The target is a thioredoxin domain-containing protein from Pseudomonadota.

Target sequence: MRLSLFLALLLGLATVGPAKADPLPFERGSWAKLSAAHAGQPTVIHFWGLTCAPCLVEMPQWAALKKARPDMRLVLVAADPVPQDPERLDATLARFGLDKAESWSFTDRFYERLRYEIDPAWAGELPRTVMIDRDGKATVLPGVADLAQVRQWLDAQSKSH

Starting minibinder sequence: DKEVLKEILDYASSGNKSEEAKEELKEKMEDFYDENLKDSEFKLIIQIFEHLFGHLFEGDEEYEMDMDDIEFAIKALEKFLDER

All structures and binding outcomes here are computational predictions and would have to be confirmed by experiment.

The first variant combines S40→E and E41→M in a binder loop, where S40 rests against target A121 and E41 against target P120. Predicted binding is essentially unchanged. E40 keeps the A121 contact and M41 reaches both target residues, while binder K43 and Q47 gain contacts with target A123, and binder F72 with target F110. These additions apparently bring no net benefit, and the starting design remains the current lead.

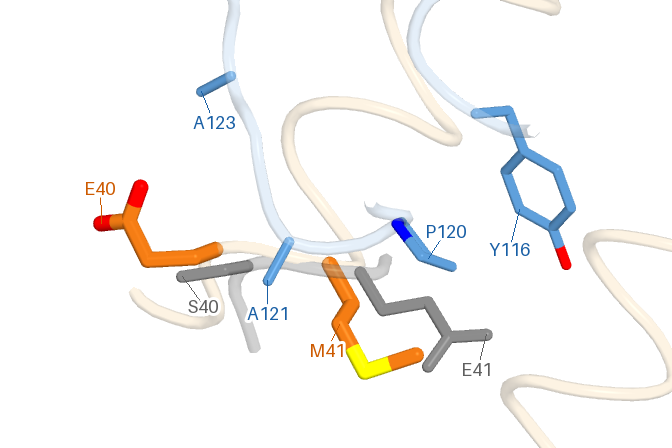
Binder mutations S40→E and E41→M near target Y116, P120, A121 and A123, with old side chains in gray, new ones in orange and target residues in blue. The close-ups each come from a single predicted structure, whose polar contacts are dashed; the text goes by what most predictions agree on, which may be fewer bonds.

I8→V shortens a side chain in binder helix 1 that has no stable contact with the target. The variant is expected to bind about as well as the current lead and is not kept. V8 also lies away from the interface, which probably explains the tolerance.

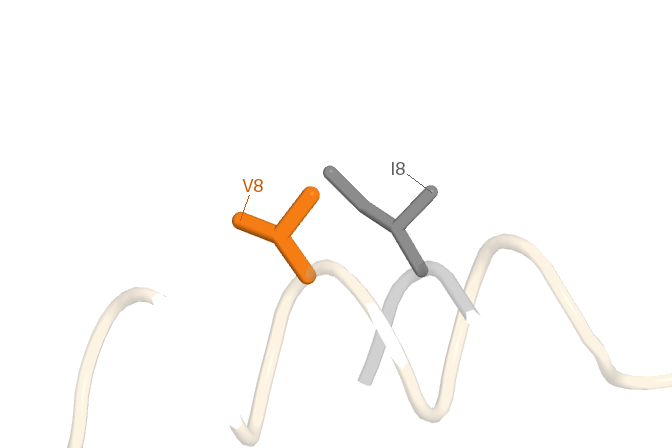
Binder mutation I8→V, with no target residue near enough to show.

In binder helix 2, K26→R exchanges one positive side chain for another at a position that does not engage the target. The mutation is expected neither to help nor to hurt, and is set aside. The binder shifts its placement, but R26 finds no lasting partner.

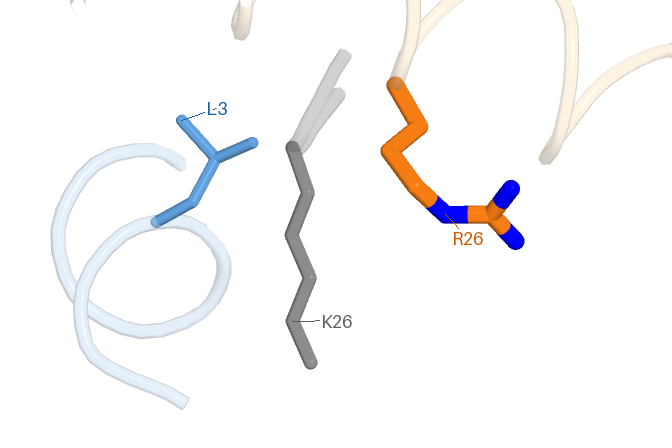
Binder mutation K26→R and target L3, with the old binder superimposed on the new pose.

K2→E reverses a charge near the binder's N-terminus, where the lysine makes no persistent target contact. The modelled interface holds level. E2 likewise stays clear of the target, and the current lead keeps its lysine.

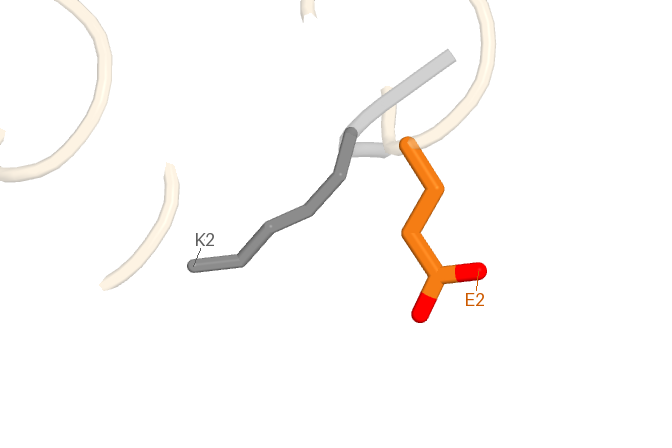
Binder mutation K2→E, with the old binder overlaid on the new pose and no target residue nearby.

L44→I alters a residue in binder helix 3 that nestles among target E112, R115, Y116 and P120. Predicted binding stays about the same, so leucine is retained. I44 touches all of these except E112, and nearby contacts rearrange, with binder K43 and Q47 reaching target A123. A hydrophobic side chain of equal size seems to fill the site adequately despite its different branching.

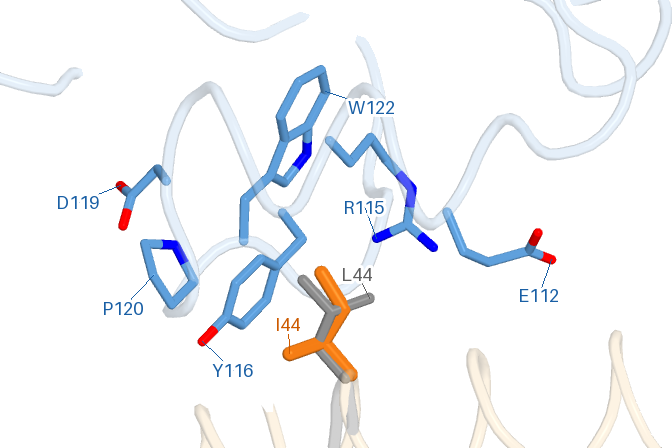
Binder mutation L44→I among target E112, R115, Y116, D119, P120 and W122.

D60→G removes a binder loop carboxylate that forms a salt bridge with target R109. The variant is predicted to match the current lead and is not adopted. G60 loses the bridge, while binder Q47 gains a hydrogen bond to the backbone of target A123. Either the bridge contributes little, as is common for exposed charge pairs, or the new bond offsets its loss.

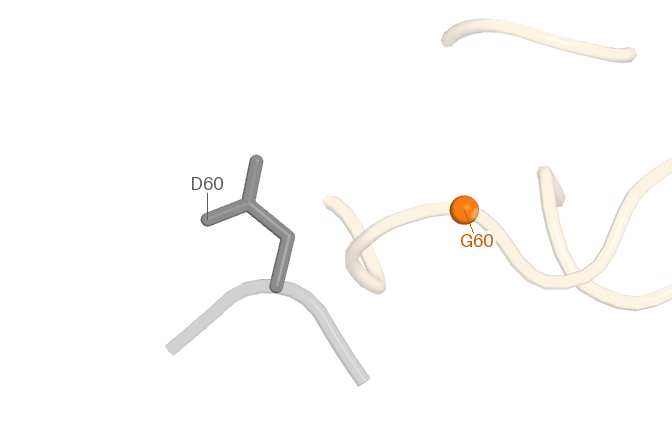
Binder mutation D60→G, with the old binder superimposed on the new pose and no target residue in range.

In the same binder loop, E62→K replaces a residue linked to target R109 by a backbone hydrogen bond. No appreciable change in binding is predicted, and E62 stays. K62 makes no stable target contact, suggesting that this bond is dispensable.

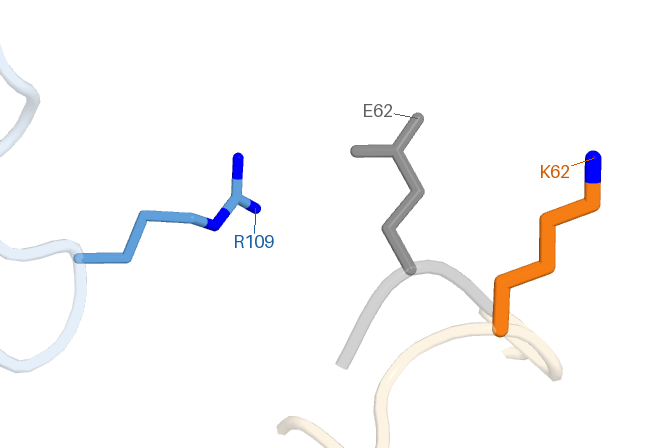
Binder mutation E62→K beside target R109.

The next variant pairs I48→Y with E62→F. Binder I48, in helix 3, lies against target F110, E112 and Y116, and E62 has its backbone bond to target R109. The pair is predicted to bind far worse and is dropped. No reliable placement of the binder emerges, so new contacts cannot be assigned. Tyrosine may be too bulky beside the target's aromatic rings, but the effects of the two mutations cannot be separated.

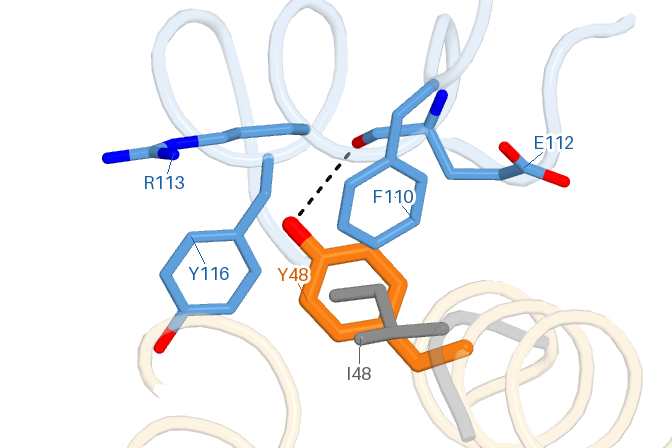
Binder mutation I48→Y with target F110, E112, R113 and Y116.

D60→E lengthens the binder's salt-bridge partner for target R109, while A76→W enlarges a helix 4 residue that touches target Y116. Together they are expected to hurt binding severely, and neither is kept. The modelled complex is too uncertain to interpret. Since position 60 tolerates glycine, crowding by tryptophan is the more plausible cause, although it is not tested alone.

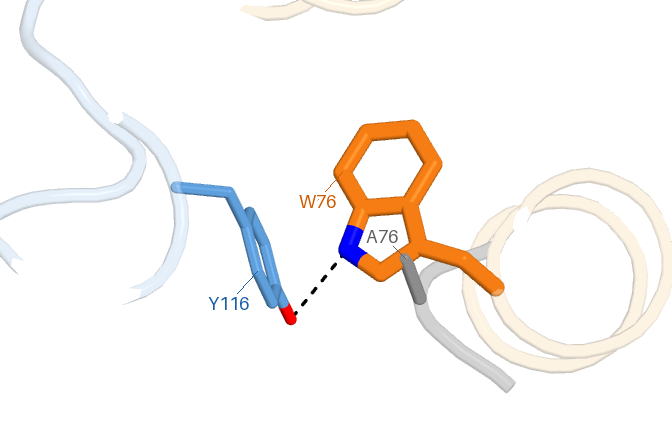
Binder mutation A76→W next to target Y116.

I45→W and L52→F introduce aromatic rings into binder helix 3, where I45 only grazes target Y116 and L52 leans on target F110. The modelled interface improves, and this variant becomes the current lead. W45 lies against target Y116 and P120, whereas F52 has no persistent target contact. Binder K43 and Q47 engage target A123, and binder M65 meets F110. Binder S40, E41 and I48 lose touch with target A121, P120 and E112, respectively. This variant alone cannot show which mutation is responsible.

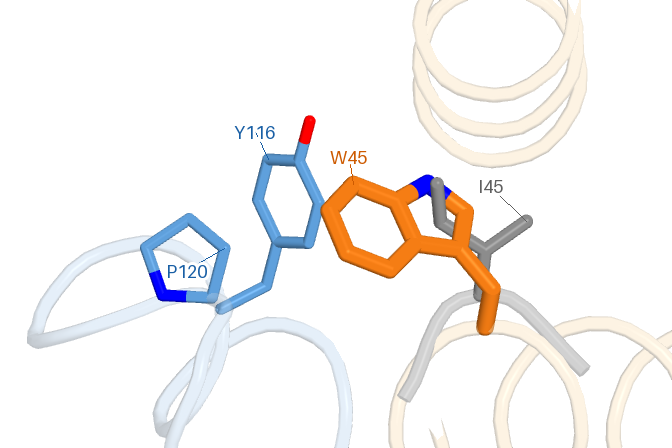
Binder mutation I45→W with target Y116 and P120.

K2→E is now applied to the new lead, in which binder K2 is still outside the interface. This time predicted binding falls sharply, and the mutation is rejected. E2 does not reach the target, yet binder W45 loses target Y116 and P120, and binder H51 loses its hydrogen bond to target E112. Binder E41 and I48 regain their earlier contacts. How the distant charge causes this is unclear, but a mutation that is neutral in one design need not be neutral in another.

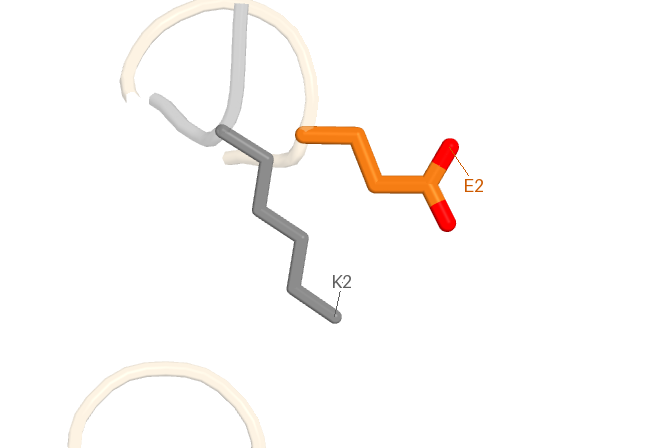
Binder mutation K2→E, with the previous binder laid over the new pose and no target residue close by.

Another variant combines L44→F and D66→R. Binder L44 sits among target E112, R115, Y116 and P120, and binder loop residue D66 forms a salt bridge with target R28. The modelled interface deteriorates greatly, leaving no trustworthy pose, and the current lead stands. Phenylalanine may overfill the leucine site, and arginine may be repelled by R28; either or both could account for the loss.

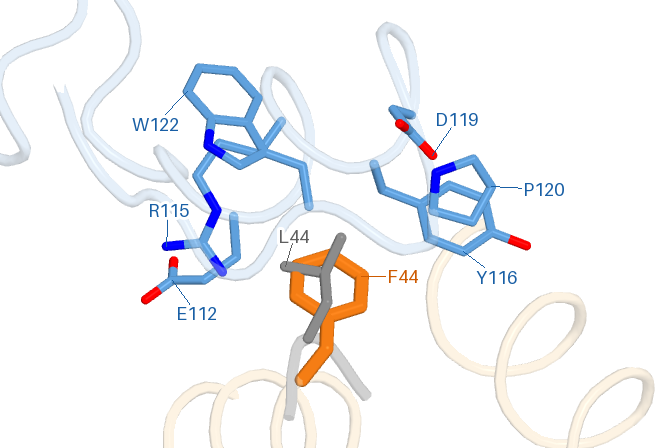
Binder mutation L44→F amid target E112, R115, Y116, D119, P120 and W122.

W45→I restores the binder's original isoleucine, removing the ring that contacts target Y116 and P120. The variant is predicted to bind better and becomes the current lead. I45 has no stable target contact, but binder F42 now settles against P120. Only L52→F remains from the earlier pair, so that mutation accounts for the predicted gain over the start. Because F52 is not a steady part of the interface, it may act by adjusting the binder's internal packing.

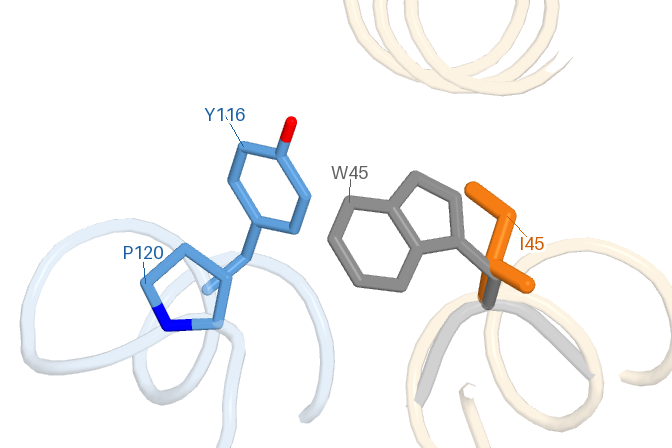
Binder mutation W45→I near target Y116 and P120.

S40→G removes the side chain of a binder loop residue that no longer contacts the target. The mutation is expected to hurt binding and is not carried forward. G40 also stays off the target, binder L44 gains a contact with target W122, and binder F42 leaves target P120. Glycine may loosen the loop that positions F42, which would fit the earlier tolerance of glutamate here.

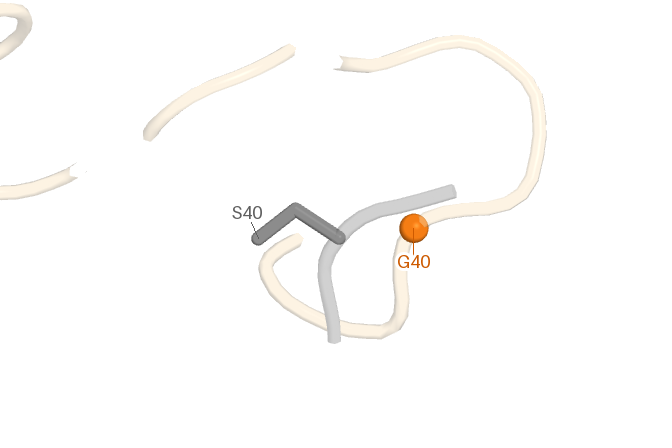
Binder mutation S40→G, with no target residue close enough to draw.

Y33→L, in binder helix 2, is tested with G59→D, in a binder loop; neither original residue has a lasting target contact. Predicted binding is much worse, and both are discarded. The new residues also make no steady contact, but binder F42 loses target P120 and binder D66 loses its salt bridge to target R28. Altered helix packing or a restricted loop backbone could be responsible, though the contacts do not settle the cause.

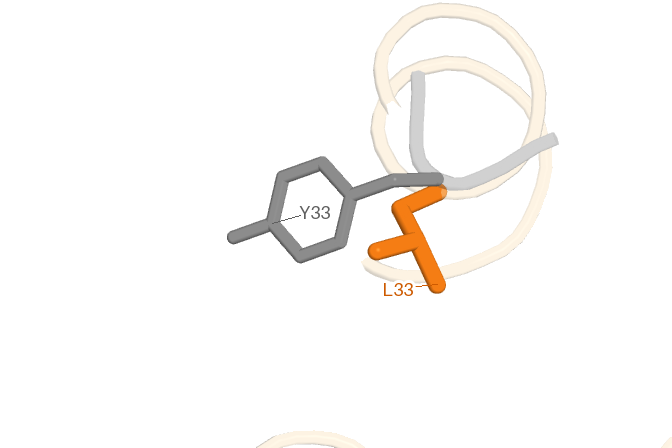
Binder mutation Y33→L, with no target residue in the vicinity.

L44→A trims the binder leucine that contacts target E112, R115, Y116 and P120 to a methyl group. The modelled interface deteriorates markedly, so L44 stays. A44 only brushes target Y116, P120, W122 and A123. Binder E41, Q47 and I48 pick up contacts, but binder F42 loses P120 and binder D60 loses target R109. Given that isoleucine is tolerated, the likely problem is too little hydrophobic bulk to fill the site.

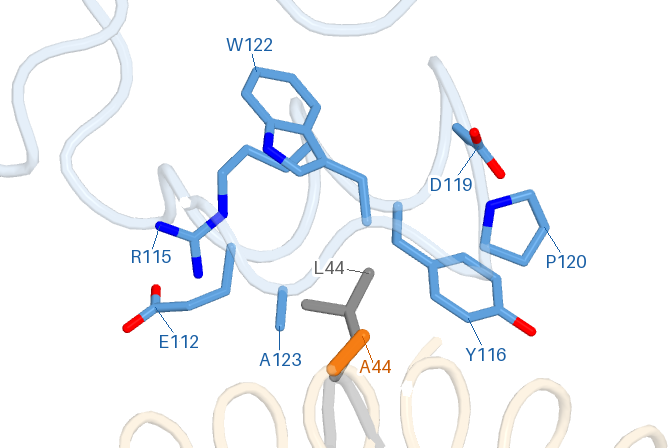
Binder mutation L44→A with target E112, R115, Y116, D119, P120, W122 and A123.

The best design overall is the starting binder with L52→F alone. It is predicted to bind far better than the start, and its interface is modelled with confidence.

Final sequence: DKEVLKEILDYASSGNKSEEAKEELKEKMEDFYDENLKDSEFKLIIQIFEHFFGHLFEGDEEYEMDMDDIEFAIKALEKFLDER

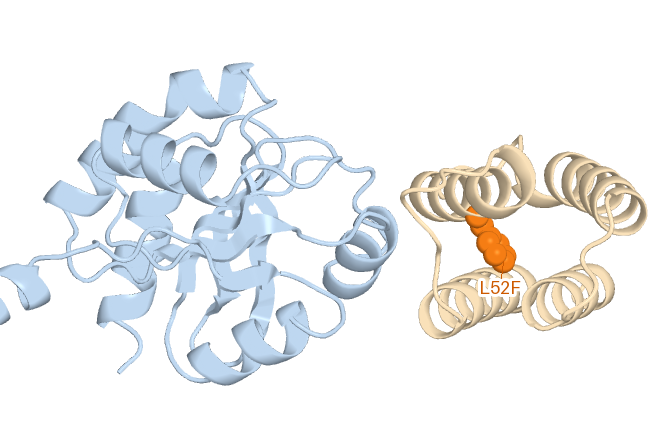
The whole final complex, with the target in pale blue, the binder in pale orange and the side chain changed by L52→F as orange spheres.

For this target, the predictions favor a closely fitted hydrophobic face over target F110, Y116 and P120. On the binder, this means medium-sized aliphatic residues at 44 and 48 and a small one at 76, supported by F42, M65 and F72. Phenylalanine is preferred to leucine at 52, apparently for an indirect reason. Polar residues complete the face: binder Q47 hydrogen-bonds to target R115 and the A123 backbone, and binder H51 to target E112. Acidic binder residues D66, D68 and D69 complement the positive patch formed by target R28 and R113, whereas the links from binder D60 and E62 to target R109 appear individually dispensable in the starting design.

The predictions argue against alanine at binder position 44, glycine at 40 and tryptophan at 45, despite the contacts that tryptophan adds. Large aromatics at 44, 48 or 76 and a positive charge at 66 are also suspect, although each is seen only alongside another mutation. Positions away from the target, such as binder 2, 33 and 59, call for care as well, since variants altered there can disturb the modelled interface from a distance.